Acidic and small side chains against a lysine-rich helical surface

Lys134 sits at the center of this binding site, and much of the antibody is arranged around it. It belongs to the target, a beta-lactamase from Dissulfuribacter thermophilus, of which the chain shown may be only one domain. The binder is an antibody Fv, a heavy-chain and a light-chain variable domain. All structures and outcomes here are computed by a structure prediction model; no assay has measured binding.

Target sequence: MFGLGVSQDYAKAAYWYQKAAEKEDPDAMYYLAFMYHLGHGVSQDYAKAFYWYQKAAEKGEPKAMNSLGSMYKLGHGVSQDYAKAVYWYRKAAELGDSWAMYHLGQMYENGQGVPQSYEKAVYWYRKAAELGNKTAKAKLQRDKKKY

Starting binder: VH: EVKLEESGGGLVQPGGSMKLSCAASGFFISEYDIDWVRQSPEKGLEWVAEILIEDDGVAIHYAESVKGRFTVSRDDSKSSVYLQMNSLRAEDTGIYYCSGDSYRYWGQGTLVTVSA VL: QVVLTQSPGIMSASPGEKVTITCSASSSVEWMYWFQQKPGTSPKLWIYSTSNLASGVPARFRGSGSGTSYSLTISRMEAEDAATYYCQQDDYLPETFGGGTKLEIK

Structure prediction before any mutation:
Amino acid sequence: MFGLGVSQDYAKAAYWYQKAAEKEDPDAMYYLAFMYHLGHGVSQDYAKAFYWYQKAAEKGEPKAMNSLGSMYKLGHGVSQDYAKAVYWYRKAAELGDSWAMYHLGQMYENGQGVPQSYEKAVYWYRKAAELGNKTAKAKLQRDKKKY
Amino acid sequence: EVKLEESGGGLVQPGGSMKLSCAASGFFISEYDIDWVRQSPEKGLEWVAEILIEDDGVAIHYAESVKGRFTVSRDDSKSSVYLQMNSLRAEDTGIYYCSGDSYRYWGQGTLVTVSA
Amino acid sequence: QVVLTQSPGIMSASPGEKVTITCSASSSVEWMYWFQQKPGTSPKLWIYSTSNLASGVPARFRGSGSGTSYSLTISRMEAEDAATYYCQQDDYLPETFGGGTKLEIK
């Protein structure tokens, strides 16, 4: 009883997003992908999440580009590929997505898909922080590591 | 439309417990940081706790005044964040807000009164 | 912890006056946030990362400062600007708020 209303709402949302995504709405593509990514309202399916993130990213949706970068970084729905992760994070970051700036900073910090560089990591963390990204701010100011 | 709504406040005696809820709609709660902030006439606005998004999950931090007594948790399937408050004191009285996405969204608040 | 001291605590301004509210930090911080609150409502993010206006904030508002000294300026006071303004830092835990400045219209 307690879960039925929430489960029905997610299932209704997935149906609605599916219809809008079929009409090439980039936001709907992104949210449908996210629902497959987490298994909300649909069974979890990384391949379908990747497909819809890719479609949304091709339409210029920066949040989808950021998520697509993460799927390549983690090997979810595709073979892991740090170079492609960096490519998609950079495209989203250039469109002003602060989470992509944060993730690109992590790629430099860890030397994943790019040569390791604390200077470049700090550069991207600061850009994300200037846009108000609280996680990037915490990384710069509260992390034990000296930047 | 993005919306946050707190619930669960009320009157409680010192030493009692209470659990607040923060329900999110219009976005997935797992995408954003959440902060609990309280407000009272005596102390003004006071940060209570945060959930920050990190690579492999979340980081949870508490104000020193509530550490060990308050616990934050999140249930993504219910799109909700919770604040479990134990060993309540008179100085915990106030309006409790949840705020999300680096303070861009705020609920309307729920009143907690700790009084004998 | 970083203590934020706002000045003045209360002020009045006539329509069209320039308003400046200050926030002094007990130790250096890099970014200051400002919130607006009207009676009976929750706080609203007004200025983030020192100088960026939040969505929907009128262009007459400006944030500035660095180190231990920050300010919120209204170039020309409007009646709708009457509210309490709080500064806030989250560079260091615990996050802290200033005591607030109540701005009234004359």
């Amino acid at each position: 009883m307690f879960g039925l209303g929430v489960s029905q709402d997610y299932a209704k949302a997935a149906y609605w997003y599916q219809k809008a995504a079929e009409k090439e709405d980039p936001d709907a593509m992104y949210y449908l992908a996210f629902m497959y990514h987490l298994g909300h309202g649909v069974s979890q399916d990384y391949a379908k999440a990747f497909y819809w993130y890719q479609k949304a990213a091709e339409k210029g949706e920066p949040k989808a580009m950021n998520s697509l970068g993460s799927m390549y970084k983690l090997g979810h729905g595709v073979s892991q590929d740090y170079a492609k992760a960096v490519y998609w994070y950079r495209k989203a970051a250039e469109l002003g997505d602060s989470w992509a700036m944060y993730h690109l900073g992590q790629m430099y910090e860890n030397g994943q898909g790019v040569p390791q560089s604390y200077e470049k990591a700090v550069y991207w963390y600061r850009k994300a922080a200037e846009l108000g990204n609280k996680t990037a701010k915490a990384k710069l100011q509260r992390d034990k590591k000296k930047y | 439309e993005v919306k946050l709504e707190e619930s669960g406040g009320g009157l409680v005696q010192p030493g009692g417990s209470m659990k607040l809820s923060c329900a999110a709609s219009g976005f997935f709660i797992s995408e954003y940081d959440i902060d609990w902030v309280r407000q009272s006439p005596e102390k003004g606005l006071e940060w209570v706790a945060e959930i920050l998004i990190e690579d492999d999950g979340v980081a949870i931090h508490y104000a020193e005044s509530v550490k060990g007594r308050f616990t934050v948790s999140r249930d993504d399937s219910k799109s909700s964040v919770y604040l479990q408050m134990n060993s309540l004191r008179a100085e915990d009285t106030g309006i409790y807000y949840c705020s999300g996405d680096s303070y861009r969204y705020w609920g309307q608040g729920t009143l907690v009164t700790v009084s004998a | 912890q970083v203590v934020l001291t706002q000045s003045p605590g209360i002020m009045s301004a006539s329509p069209g006056e320039k308003v400046t509210i200050t926030c002094s930090a007990s130790s250096s911080v890099e970014w200051m946030y400002w919130f607006q609150q009207k009676p009976g409502t929750s706080p609203k993010l007004w200025i983030y990362s020192t100088s960026n206006l939040a969505s929907g904030v009128p262009a007459r508002f400006r944030g500035s400062g660095s180190g231990t000294s920050y300010s919120l300026t209204i170039s020309r006071m409007e009646a709708e600007d009457a509210a309490t303004y709080y500064c806030q830092q989250d560079d260091y835990l615990p996050e802290t708020f200033g005591g607030g400045t109540k701005l009234e219209i004359k």

Residues are numbered sequentially along each chain, not by an antibody scheme. In the starting model, heavy-chain Asp35 and Glu50 and light-chain Glu95 form salt bridges with target Lys134. Glu50 and Glu95 also reach target Arg142, and light-chain Asp90 pairs with target Lys137. Away from this charged center, heavy-chain Ile53 packs against target Trp99, and light-chain Trp31 lies across target Ala129, Lys137 and Gln141. Each design below changes one or two residues of the working design, meaning the best so far.

The first design carries heavy-chain F28Y/light-chain Y92F. It is a poorer predicted binder, so the start remains the working design. In the first heavy-chain loop, Phe28 packs on target Tyr31 and Phe34; Tyr28 keeps Phe34 but shifts toward Leu38 and His40. Light-chain Tyr92 only grazes target Gln141, and Phe92 has no steady contact at all. Tyrosine's extra polarity may suit the greasy patch around Phe34 less well, though the two edits cannot be separated.

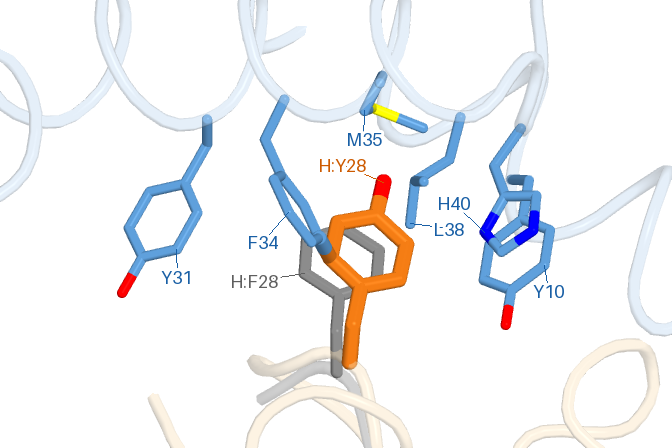
Heavy-chain F28Y near target Tyr31, Phe34, Leu38 and His40, with the old side chain in gray, the new one in orange and the target's residues in blue. Each close-up shows one of several predicted models, with close polar atoms joined by dashes; the discussion ignores those that don't recur across predictions.

The next design carries heavy-chain S102Y/light-chain S49K. It underperforms by a wide margin in silico and is set aside. Ser102, in the third heavy-chain loop, hydrogen-bonds through its side chain to the backbone of target Gly132 and Lys134. Ser49, in the second light-chain loop, does the same to Ala129 and packs on Glu130. The model places neither replacement with confidence, so the new contacts cannot be read. Both edits put a large side chain where a small one fitted, and crowding is a plausible cause.

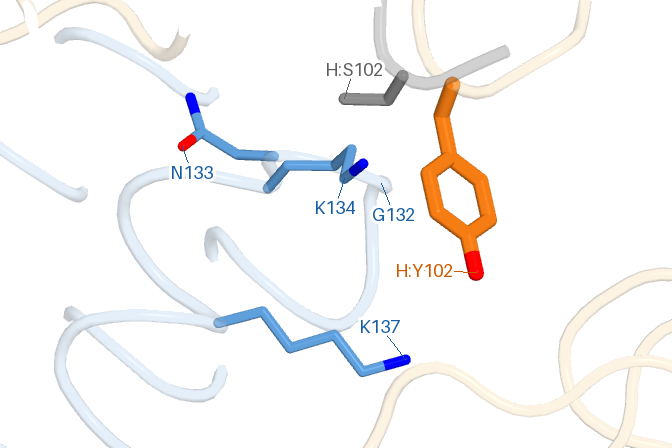
Heavy-chain S102Y beside target Gly132, Asn133, Lys134 and Lys137.

Heavy-chain I53S comes next. It is predicted to impair binding, and the working design is unchanged. Ile53, in the second heavy-chain loop, packs on target Trp99, while its backbone hydrogen-bonds to Thr135. With Ser53 both contacts all but vanish. The likely reason is that a small polar side chain offers little to a large aromatic one.

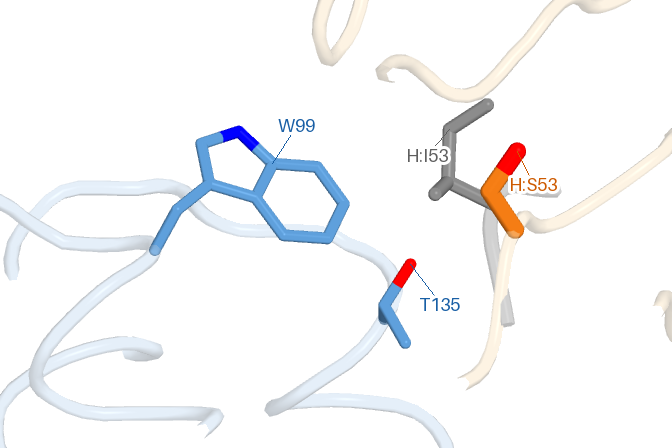
Heavy-chain I53S beside target Trp99 and Thr135.

Another design carries heavy-chain D55E/light-chain D91S. The modelled interaction gets much weaker, and the start stays in place. Asp55 hydrogen-bonds to target Gln106, and Glu55 largely loses that contact. Light-chain Asp91 packs on target Gln141, and the shorter Ser91 hardly touches it. Since glutamate keeps aspartate's charge, its extra length may be what disturbs position 55, but either edit could be responsible for the drop.

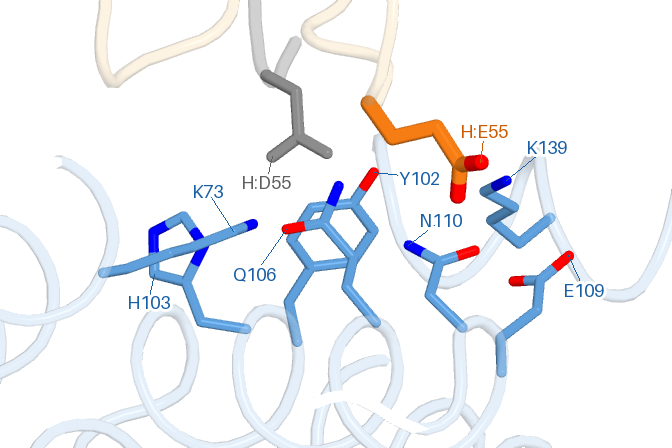
Heavy-chain D55E among target Lys73, Tyr102, His103, Gln106 and Asn110.

Heavy-chain D101G follows. It scores about level with the start, which is kept. Asp101 has no steady target contact in this model, and neither does Gly101. An edit that removes no contact would be expected to change little.

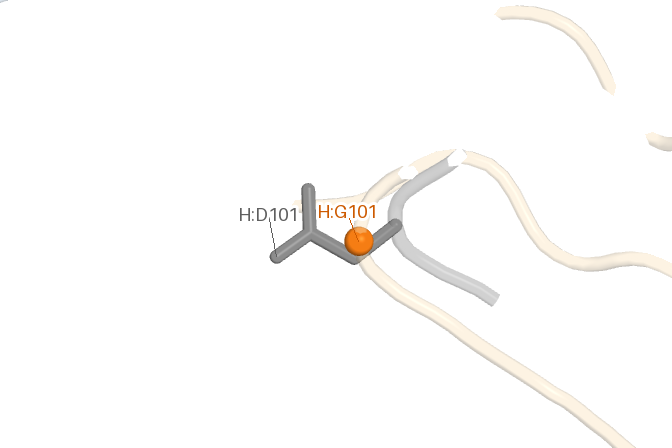
Heavy-chain D101G, with no target residue close enough to be drawn.

The next pair is heavy-chain F28M/light-chain Y33E. It is a better predicted binder and becomes the working design. Met28 still packs on target Phe34 and now touches His37 instead of Tyr31. Light-chain Tyr33 packed on and hydrogen-bonded to target Lys137; Glu33 forms a salt bridge with it. Nearby, heavy-chain Tyr32 and Asp33 now pack on Trp99, and Asp33 hydrogen-bonds to Thr135, while heavy-chain Glu31 loses its contacts with Tyr30 and Phe34. Opposite charges meeting at Lys137 are a reasonable explanation, but the edits were made together and the gain belongs to the pair.

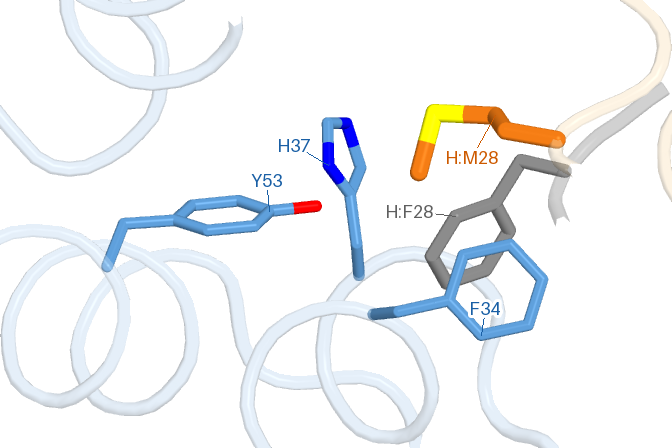
Heavy-chain F28M near target Phe34, His37 and Tyr53, with the old binder laid onto the new pose.

Light-chain W31L is tried on this new background. It is far inferior by the score, and the working design stands. Trp31 packs on target Ala129, Glu130, Lys137 and Gln141 and hydrogen-bonds to Glu130. Leu31 keeps only Ala129 and Lys137. Leucine is greasy too, so the loss probably reflects its smaller size and its inability to hydrogen-bond through the side chain.

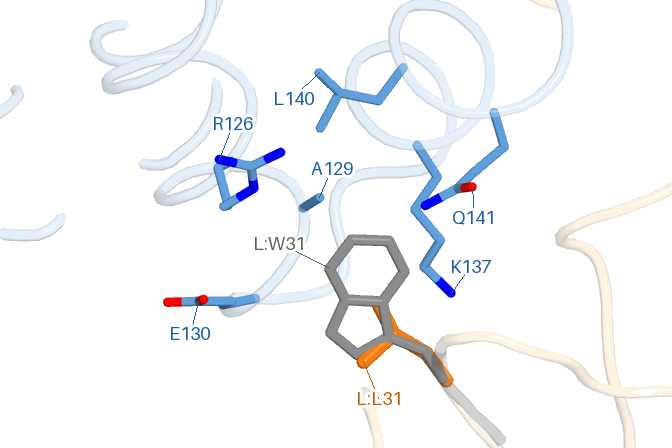
Light-chain W31L beside target Ala129, Glu130, Lys137 and Gln141.

Light-chain D90S follows. It outperforms the working design in silico and replaces it. Asp90, in the third light-chain loop, has a salt bridge with target Lys137, which Ser90 gives up. Ser90 still packs on Lys134, and its backbone still hydrogen-bonds to Arg142. Losing a salt bridge might look costly, but Glu33 already pairs with Lys137, so a second acid there may be redundant.

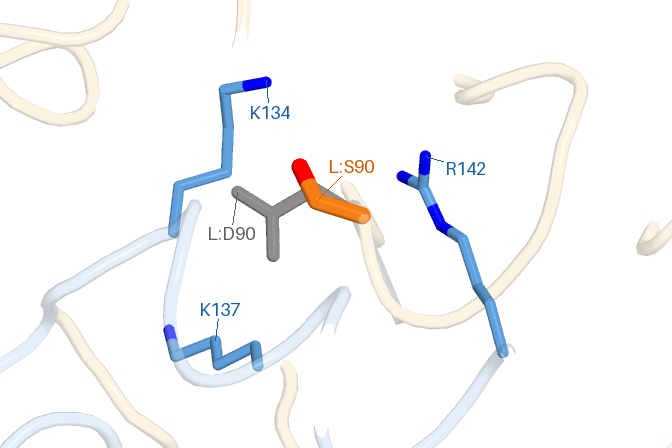
Light-chain D90S beside target Lys134, Lys137 and Arg142.

Light-chain L93Y is next. It is a far poorer predicted binder and is not carried forward. Leu93 packs on target Arg142, which Tyr93 scarcely reaches. The change spreads to the heavy chain: Glu50 loses its salt bridge with Arg142, Glu54 gains one, and Asp33 loses its hydrogen bonds to Thr135. The bulkier ring may not fit beside Arg142 without disturbing its neighbors.

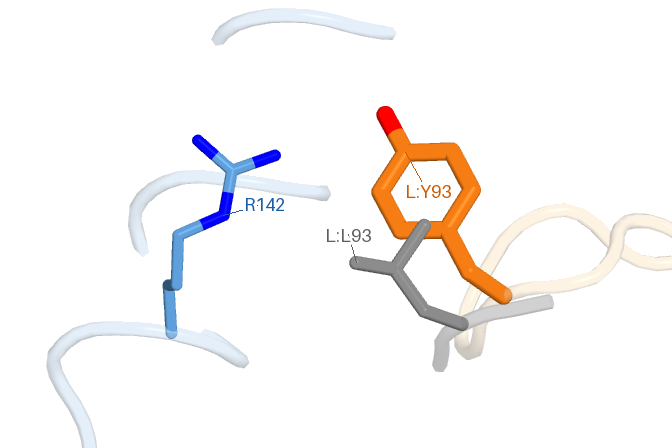
Light-chain L93Y beside target Arg142.

Heavy-chain Y32I comes after it. The score hardly moves, so the working design is retained. Tyr32 packs on target Trp99, and so does Ile32. Asp33 loses its hydrogen bonds to Thr135, while Ile53 gains packing on Tyr102. Preserved hydrophobic contact with Trp99 may account for the near-tie.

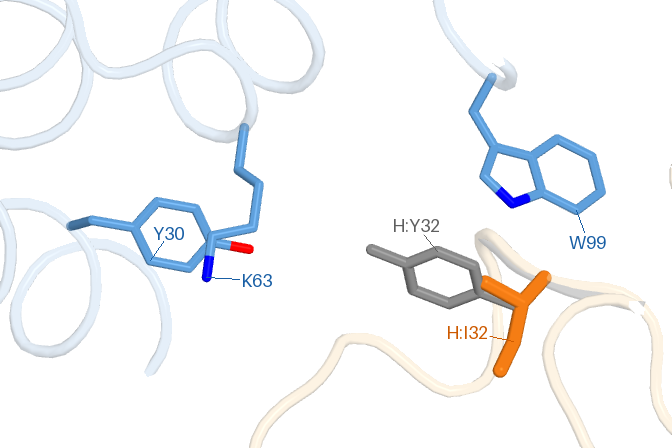
Heavy-chain Y32I beside target Tyr30, Lys63 and Trp99.

The following design carries heavy-chain G26F/light-chain S49L. It is predicted to impair binding, and the working design holds. Gly26 only brushes the target, whereas Phe26 packs on Tyr17. Ser49 now hydrogen-bonds to the backbone of Ala129 and Gly132 and to Lys137; Leu49 packs on Glu130 and Gly132 but makes none of those bonds. Swapping a polar side chain for a greasy one could explain the drop, although Phe26 may share the blame.

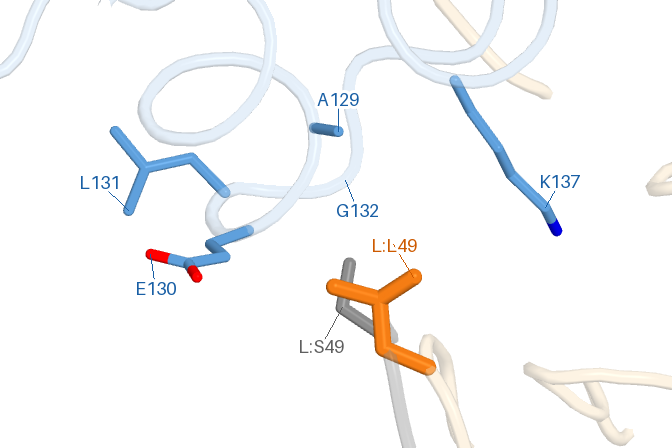
Light-chain S49L beside target Ala129, Glu130, Gly132 and Lys137.

Heavy-chain E50Y is tried next. The modelled interaction becomes far weaker, and the edit is dropped. Glu50 holds salt bridges with both Lys134 and Arg142; Tyr50 has only slight contact with Lys134. Removing a negative charge from between two positive ones is the likely cause.

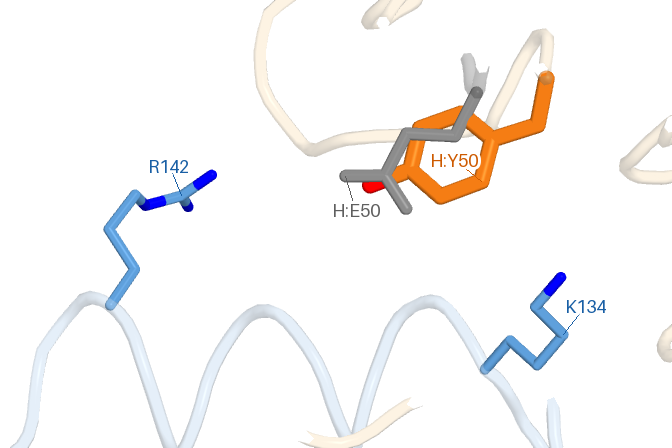
Heavy-chain E50Y beside target Lys134 and Arg142.

Another design carries heavy-chain E54A/heavy-chain Y103W. It ranks about even with the working design, which is kept. Ala54 gives up the salt bridge between Glu54 and target Lys139, while Trp103 packs on Lys134 just as Tyr103 does. Either the bridge to Lys139 contributes little or the tryptophan offsets its loss; the pair cannot say which.

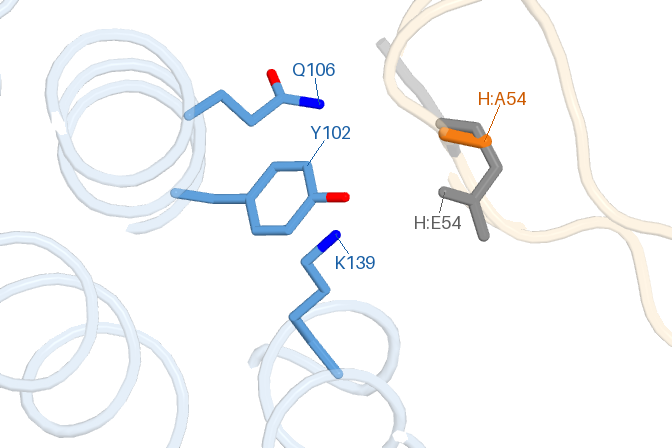
Heavy-chain E54A near target Tyr102, Gln106 and Lys139.

Then comes light-chain N52D/light-chain S90R. It is much inferior by the score and is rejected. Asn52 hydrogen-bonds through its side chain to the backbone of target Glu130, a contact that Asp52 nearly loses. Arg90 still packs on Lys134 and keeps the backbone bond to Arg142, but its positive charge now lies close to that of Lys137. Repulsion there is a plausible contributor, alongside the weakened contact at position 52.

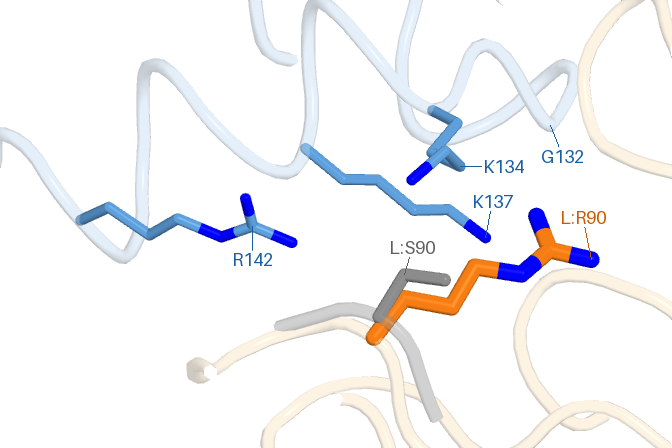
Light-chain S90R beside target Lys134, Lys137 and Arg142.

The best predicted binder overall is therefore the start plus heavy-chain F28M, light-chain Y33E and light-chain D90S, and it ranks far above the start in silico.

Final binder: VH: EVKLEESGGGLVQPGGSMKLSCAASGFMISEYDIDWVRQSPEKGLEWVAEILIEDDGVAIHYAESVKGRFTVSRDDSKSSVYLQMNSLRAEDTGIYYCSGDSYRYWGQGTLVTVSA VL: QVVLTQSPGIMSASPGEKVTITCSASSSVEWMEWFQQKPGTSPKLWIYSTSNLASGVPARFRGSGSGTSYSLTISRMEAEDAATYYCQQSDYLPETFGGGTKLEIK

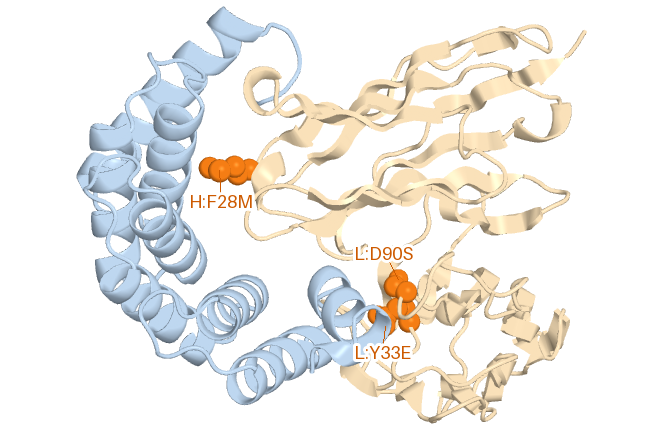
The whole final complex, with the target in pale blue, the binder in pale orange and the side chains that differ from the start as orange spheres.

What do the predictions favor against this target? First, acids that meet its basic residues one for one. Heavy-chain Glu50, between Lys134 and Arg142, is the clearest case, since tyrosine there is costly. Light-chain Glu33 on Lys137 looks useful, though it arrived together with Met28. More charge is not always better: once Glu33 is present, position 90 favors small, neutral serine over aspartate, and arginine appears in a much poorer pair.

Second, they favor hydrophobic side chains of the right size. Light-chain position 31 wants the broad tryptophan, position 93 wants leucine rather than tyrosine, and heavy-chain position 53 wants isoleucine against Trp99. Heavy-chain position 32 accepts tyrosine or isoleucine.

Third, they favor leaving alone the small polar residues that bond to the target's backbone: heavy-chain Ser102 and light-chain Ser49 and Asn52. Every design that changes one of them scores worse, but always with a second edit, so this advice is tentative, as is keeping heavy-chain Asp55 and light-chain Asp91. The main things to avoid are added positive charge near Lys137, lost acids around Lys134 and bulk where a small side chain already fits.